Scientist: The target is a response regulatory domain-containing protein from Methylobacteriaceae: MDTLHTEPHVALIVEDEQYVRELAGALLEETELDVVEVETAEAALAYLKEQGGEVAMMFVDVRLPGEMDGVQLAKAACTLWPTMRIVLTSGDPDAASDDLPDCVTFMPKPWRGLDLLVQAERAIRDPQPPVT

The starting binder is a nanobody, numbered sequentially rather than by an antibody scheme: EVQLVESGGGLVQPGGSLTLSCAASGFTFSYLVMAWYRQAPGKKRELVAGIDTGGTRNYMDSVKGRFTISRDNAKNSVYLQMNSLRAEDTAVYYCAAVDLSGRSAKAYWGQGTLVTVSS

Computed backbone of the complex, before any changes:
Amino acid sequence: MDTLHTEPHVALIVEDEQYVRELAGALLEETELDVVEVETAEAALAYLKEQGGEVAMMFVDVRLPGEMDGVQLAKAACTLWPTMRIVLTSGDPDAASDDLPDCVTFMPKPWRGLDLLVQAERAIRDPQPPVT
Amino acid sequence: EVQLVESGGGLVQPGGSLTLSCAASGFTFSYLVMAWYRQAPGKKRELVAGIDTGGTRNYMDSVKGRFTISRDNAKNSVYLQMNSLRAEDTAVYYCAAVDLSGRSAKAYWGQGTLVTVSS
Repeated sequence: MDTLHTEPHVALIVEDEQYVRELAGALLEETELDVVEVETAEAALAYLKEQGGEVAMMFVDVRLPGEMDGVQLAKAACTLWPTMRIVLTSGDPDAASDDLPDCVTFMPKPWRGLDLLVQAERAIRDPQPPVT
Repeated sequence: EVQLVESGGGLVQPGGSLTLSCAASGFTFSYLVMAWYRQAPGKKRELVAGIDTGGTRNYMDSVKGRFTISRDNAKNSVYLQMNSLRAEDTAVYYCAAVDLSGRSAKAYWGQGTLVTVSS
């Protein structure tokens, strides 16, 4: 309450399927991160515009409704918020054939809760270094 | 073939202003996320400002209120207006682009333009 100079503390979940979104949310709530959930890439960008400096980690599904998919979101976010860590998840093996940015960790479905928690720990303790 | 060409760098006194330009060719510009990065001697390259395909802007904290990024899709160009320049803004400034229409996450970089702020 007394200061705005805190480390990034938000886990942003971008997932349109309620069950998956709620499962990821419940897992990440066990960490130190504050969970924010959105259903589209467009909503994620709107949130990042206002609060991107607070986001330590984004967990994003490749398949999203709307005009922008999760890969496009990850590319844009990696460029515009380069210290944020991004976990990209998909059940489609062809999504792994894309050339993904270094800021992105690919997590194929089905993923384990432990795998997600490891990524949250990385985001808390080891923010993405600047690109050189 | 694809190309990013920066211009507008130079020597300026503290408190002065410069406008950097980056012309993109060989892309469908409306699909580009554009950014300005800078690198001072002995330091890591850092994001200065970025603008997505829909016009959403992001700035590093030390330049907020002083720098403005903009894009002109008709001219395939992105601009960085730099006001109230300080010695700490001295760096080579690079235009960067990521093409959201393609399958590659490759970032494209310009050659860089030097900005020197010195009294």

How does it sit?

Colleague: The binder's Val33, Leu47, Asn58 and Val98 cover the target's helical Lys75, Ala76, Thr79 and Leu80 and the adjoining Trp81 and Pro82. CDR3 hydrogen-bonds to target Gln72 and Lys75 and reaches the target's Asp99–Pro101 loop. All structures and outcomes here are computed predictions, untested by experiment.

Scientist: What is the expected effect of Gly102→Val with Ala105→Ser in the binder's CDR3?

Colleague: They are expected to enhance binding greatly, and this becomes the working design. Position 102 keeps its backbone hydrogen bond to target Lys75. Ser105 still rests against target Leu100 and Pro101, but bonds to the target's Asp99 backbone through its hydroxyl, where alanine used its backbone. Neither replacement can be credited alone.

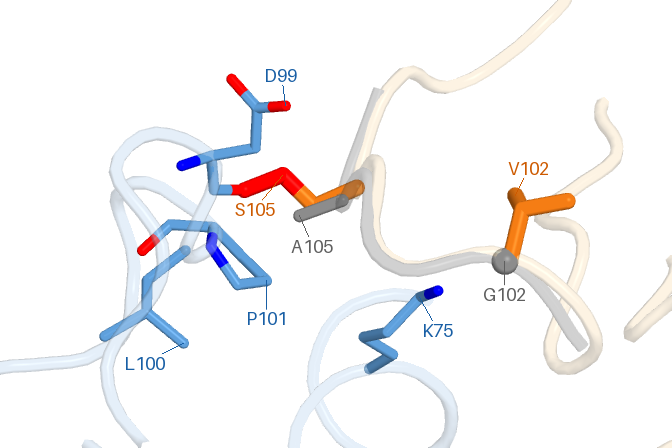
Gly102→Val and Ala105→Ser, with old side chains gray, new ones orange, and target Lys75, Asp99, Leu100 and Pro101 blue. In every panel, a dashed line is a polar contact in that particular model; the text goes by what most predictions agree on, which may be fewer bonds.

Scientist: Could Gly50→Arg with Asn58→Gly, in CDR2, give a tighter hold?

Colleague: No, a far looser hold is predicted. Gly50 grazes target Leu80, while Asn58 hydrogen-bonds to that residue's backbone and to target Trp81. The variant has no reliable pose, so crowding by arginine and loss of those bonds are only possible causes.

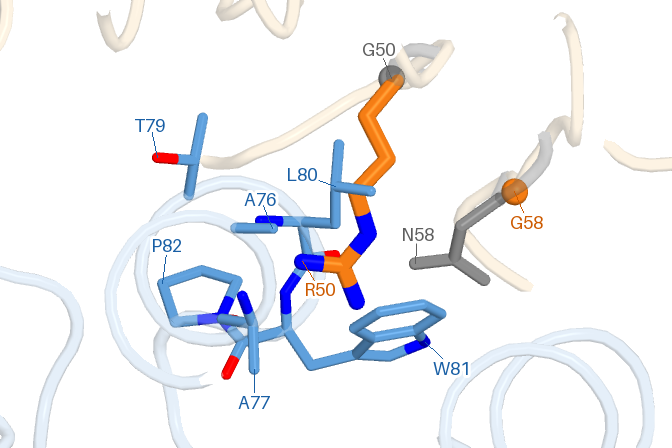
Gly50→Arg and Asn58→Gly, overlaid on the earlier pose, near target Thr79, Leu80 and Trp81.

Scientist: Would you keep or drop Asn58→Val with Leu100→Tyr?

Colleague: Drop it; predicted binding suffers badly. The binder's Leu100 lies against target Lys75 and bonds through its backbone to target Gln72. The new contacts are uncertain, but valine cannot reproduce asparagine's side-chain hydrogen bonds.

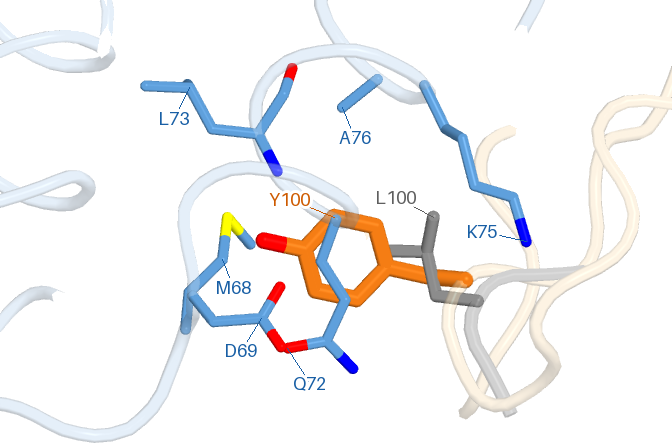
Binder Leu100→Tyr, overlaid on the earlier pose, near target Gln72 and Lys75.

Scientist: Should Gly50→Pro go into affinity maturation?

Colleague: No; it is predicted to undermine binding severely. Proline presses against target Thr79 and Leu80, but the binder's Val33 and Leu47 lose Leu80, and its Tyr37 loses a hydrogen bond to Thr79's backbone. Despite gains elsewhere, the rigid ring may displace its neighbours.

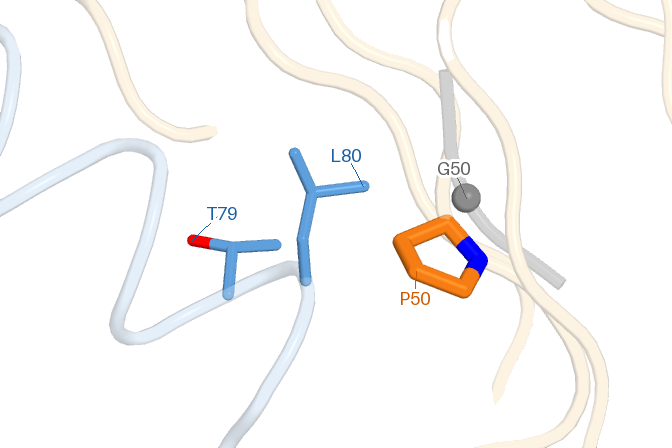
Gly50→Pro beside target Thr79 and Leu80.

Scientist: How would you classify Asp52→Tyr with Asn58→Ile?

Colleague: Strongly affinity-reducing, as modelled. Asp52 in CDR2 only skims target Leu45 and Leu80, and the variant cannot be placed confidently. Tyrosine's bulk or the loss of Asn58's amide could be responsible.

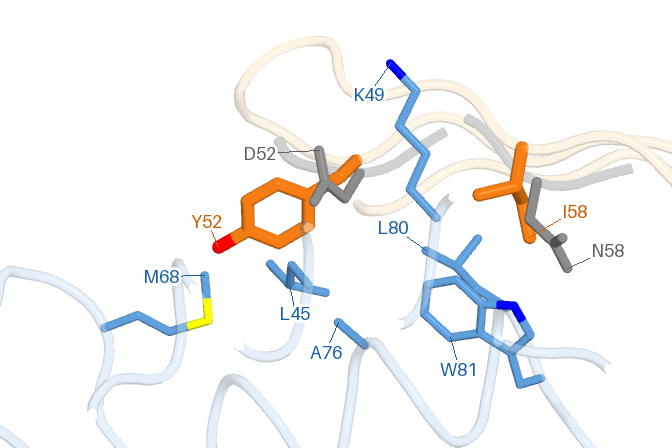
Asp52→Tyr and Asn58→Ile near target Leu45, Leu80 and Trp81.

Scientist: What should Asn58→Val with Ser105→Asp do?

Colleague: They are expected to diminish binding greatly. Both original side chains hydrogen-bond to the target's backbone. No dependable pose emerges, but valine lacks a side-chain donor, and aspartate might repel target Asp99.

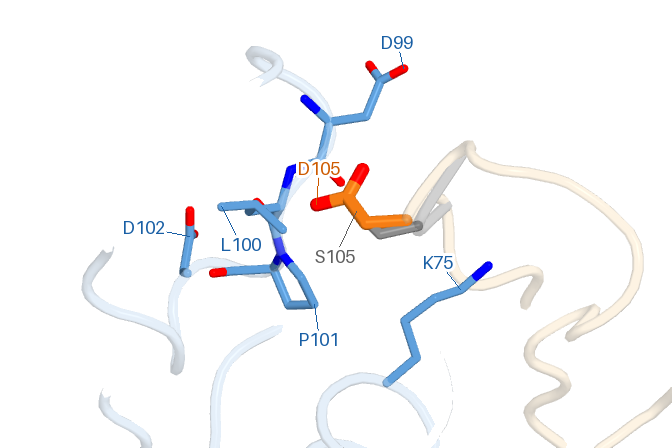
Ser105→Asp near target Lys75, Asp99, Leu100 and Pro101.

Scientist: Could Asn58→Tyr with Val98→Leu tighten the hold?

Colleague: No, the computed hold is much looser. Val98 in CDR3 fits against target Lys75 and Thr79, and Asn58 against target Trp81. Larger residues may not fit there, though their placement is unresolved.

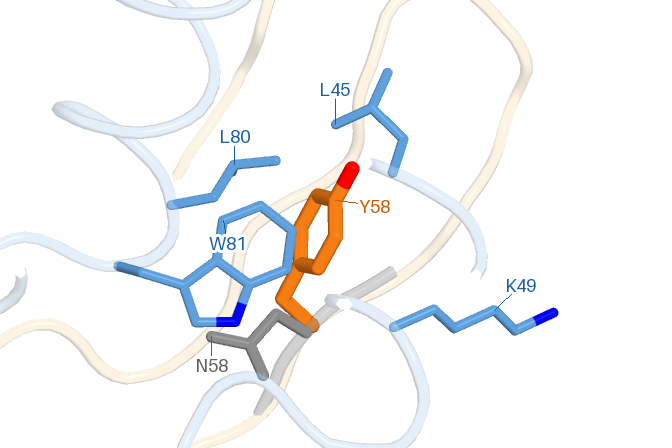
Asn58→Tyr, overlaid on the earlier pose, near target Leu80 and Trp81.

Scientist: Keep or drop Ser105→Val?

Colleague: Drop it; modelled binding falls sharply. Serine's hydroxyl bonds to the backbone of target Asp99. Valine lacks that group and may be too bulky against the loop, although there is no trustworthy pose to confirm it.

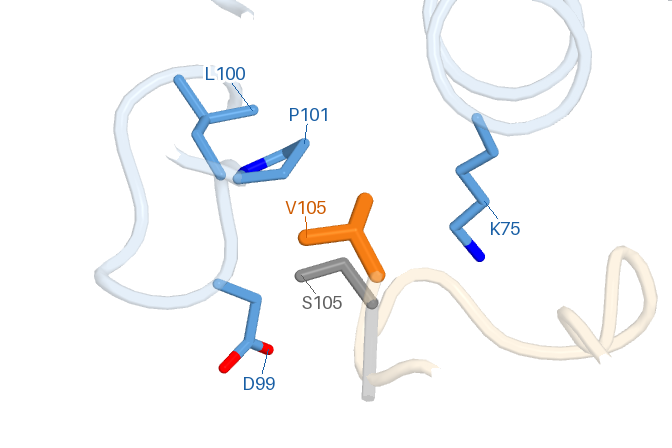
Ser105→Val near target Asp99, Leu100 and Pro101.

Scientist: Does Ser104→Gly belong in affinity maturation?

Colleague: No; it is predicted to weaken binding. The backbone hydrogen bond to target Lys75 survives, so the contacts don't explain this. Glycine may make CDR3 too flexible.

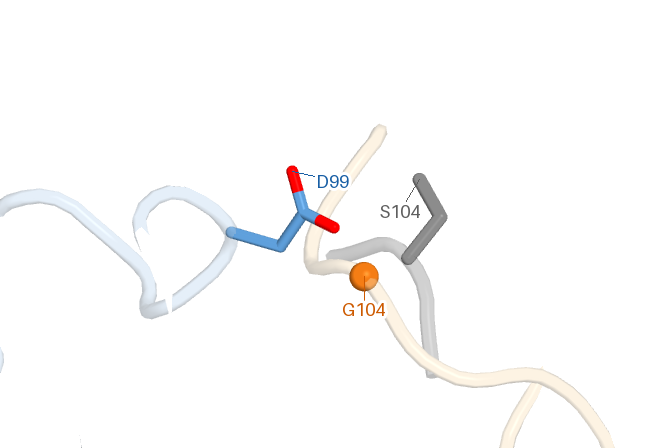
Ser104→Gly beside target Asp99.

Scientist: How does Arg57→Tyr classify?

Colleague: Affinity-enhancing in the prediction, so it joins the working design. In CDR2, arginine hardly reaches target Lys49, whereas tyrosine lies against it, plausibly replacing charge repulsion with ring packing. The binder's Ser105 also gains a backbone bond to target Asp99, while its Asn58 loses the bond to target Trp81 and its Val33 leaves target Leu80.

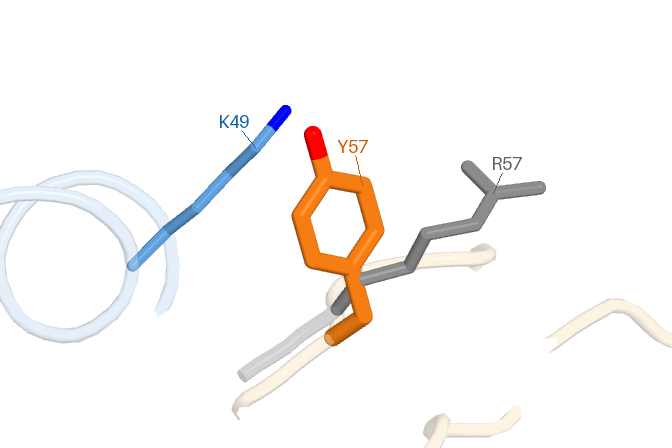
Arg57→Tyr beside target Lys49.

Scientist: What effect is expected from Arg103→Ala?

Colleague: It is expected to diminish binding. In this working design, the CDR3 arginine hydrogen-bonds to the backbone of target Asp94. Alanine merely brushes target Lys75, so losing that bond may be the cost.

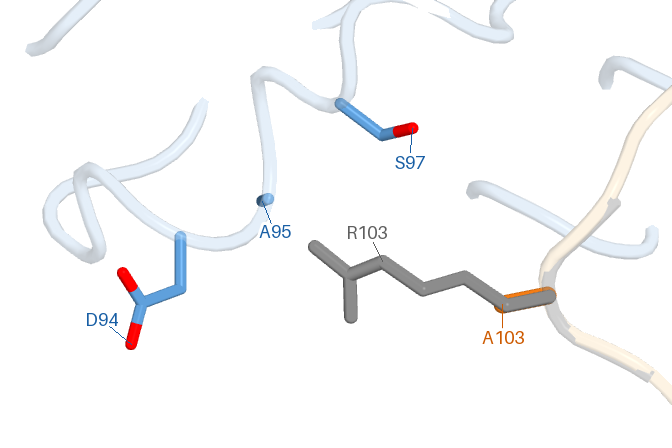
Arg103→Ala near target Asp94, Ala95 and Ser97.

Scientist: Could Thr56→Ile give a tighter hold?

Colleague: Yes, a tighter hold is predicted, and it is carried forward. Isoleucine keeps this CDR2 position's contact with target Lys49 and adds target Leu45, one helical turn away. A larger, nonpolar side chain probably covers that surface better.

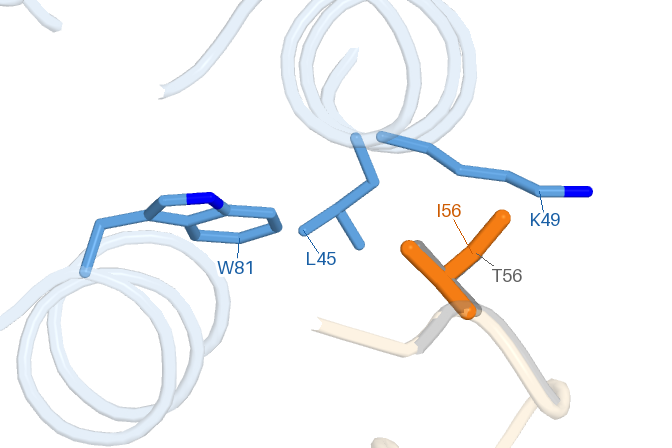
Thr56→Ile near target Leu45, Lys49 and Trp81.

Scientist: Would you keep Ile51→Val?

Colleague: Either way; computed binding hardly shifts, and isoleucine stays. Both side chains only graze target Leu80 from CDR2. Added contacts elsewhere with target Thr79 and Leu80 bring no evident benefit.

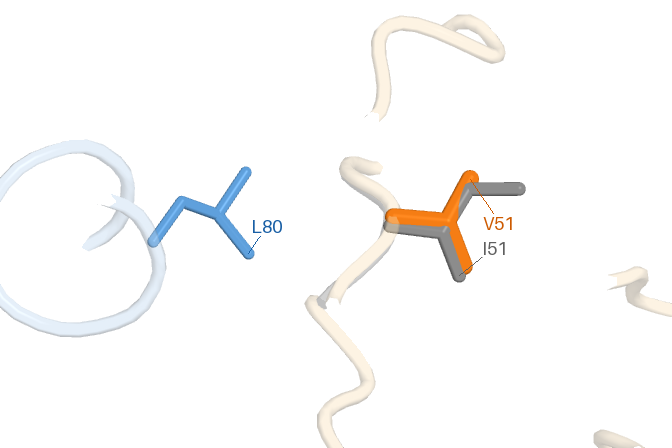
Ile51→Val beside target Leu80.

Scientist: Should Asp52→Met with Arg103→Trp go into maturation?

Colleague: Optional; predicted binding seems unaffected, and the working design stands. Where the old residues touch lightly, methionine settles against target Leu45, Ala76 and Leu80, and tryptophan against target Asp99. The contacts don't explain the lack of gain; the replacements might offset each other.

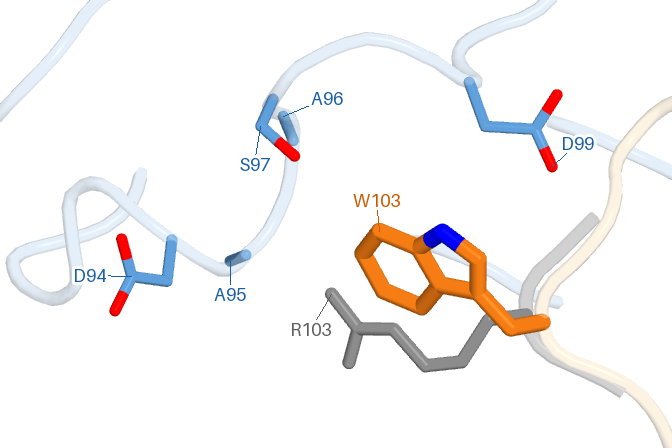
Arg103→Trp near target Asp94, Ser97 and Asp99.

Scientist: How would you classify Arg103→Ser?

Colleague: Neutral for modelled affinity, so arginine stays. By now Arg103 lacks its bond to target Asp94 and, like serine, only skims the surface. That may be why shortening it costs little here, unlike the earlier alanine.

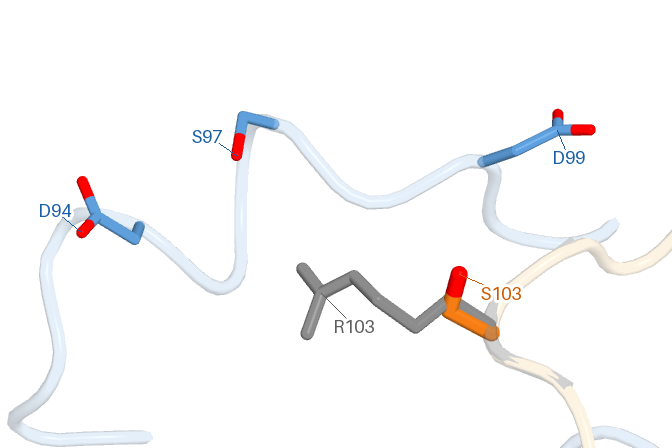
Arg103→Ser near target Asp94, Ser97 and Asp99.

Scientist: What should Ser104→Thr do?

Colleague: It is expected to have essentially no effect, and serine stays. Threonine keeps the backbone bond to target Lys75 and adds a hydrogen bond to target Asp99, which may simply replace one with water.

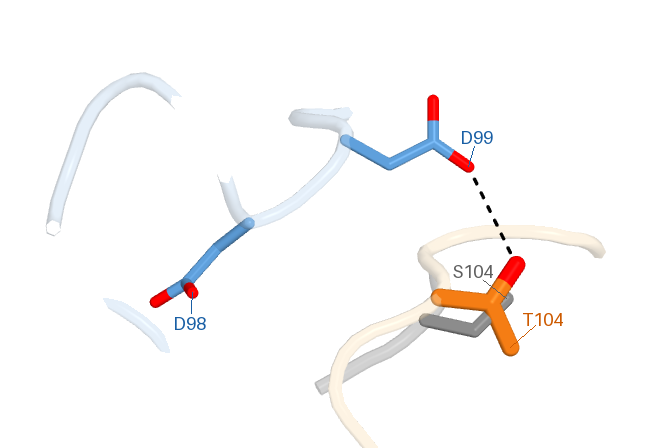
Ser104→Thr near target Asp98 and Asp99.

Scientist: Could Asn58→Arg with Leu100→Ser tighten the hold?

Colleague: No, the predicted hold is far looser. The pose is uncertain, but arginine may be too long to bond to the backbone of target Leu80, and serine too small to cover target Gln72 and Lys75 as leucine does.

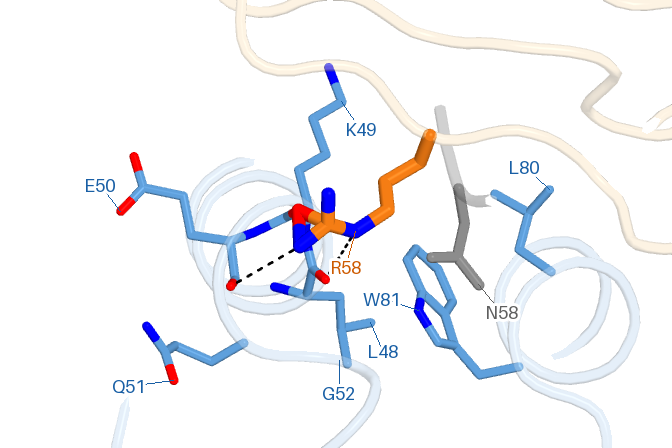
Asn58→Arg near target Lys49, Leu80 and Trp81.

Scientist: Which design ranks best overall?

Colleague: The one carrying Thr56→Ile, Arg57→Tyr, Gly102→Val and Ala105→Ser, predicted to bind far better than the start, with a confidently modelled interface: EVQLVESGGGLVQPGGSLTLSCAASGFTFSYLVMAWYRQAPGKKRELVAGIDTGGIYNYMDSVKGRFTISRDNAKNSVYLQMNSLRAEDTAVYYCAAVDLSVRSSKAYWGQGTLVTVSS

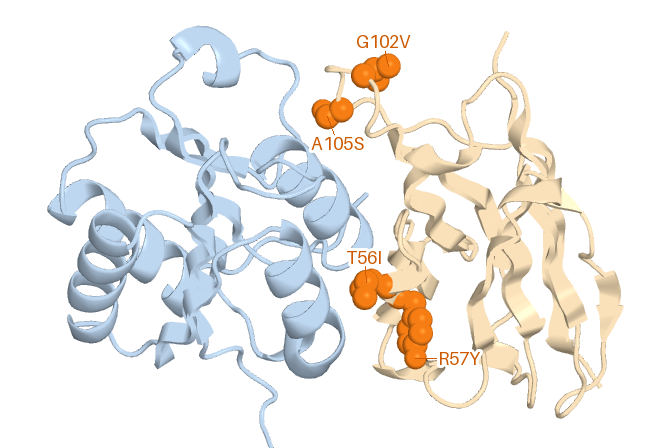
The final complex, target pale blue and binder pale orange, with side chains that differ from the start as orange spheres.

Scientist: What does this target want from a binder?

Colleague: The predictions favor nonpolar cover for the target's Ala76–Pro82 stretch, supplied by binder Val33 and Leu47, and hydrophobic or aromatic residues at binder positions 56 and 57, against the target's Leu45–Lys49 helix. They favor a CDR3 whose backbone hydrogen-bonds repeatedly to target Lys75, with binder Val98 and Leu100 alongside and a small hydrogen-bond donor at 105 facing the target's Asp99 backbone.

On the binder, they also favor keeping Gly50 and Asn58, although Asn58 is never replaced alone. They disfavor proline at 50, glycine at 104, valine at 105, and shortening Arg103 while it bonds to the target. Extra contacts alone do not guarantee better predicted binding.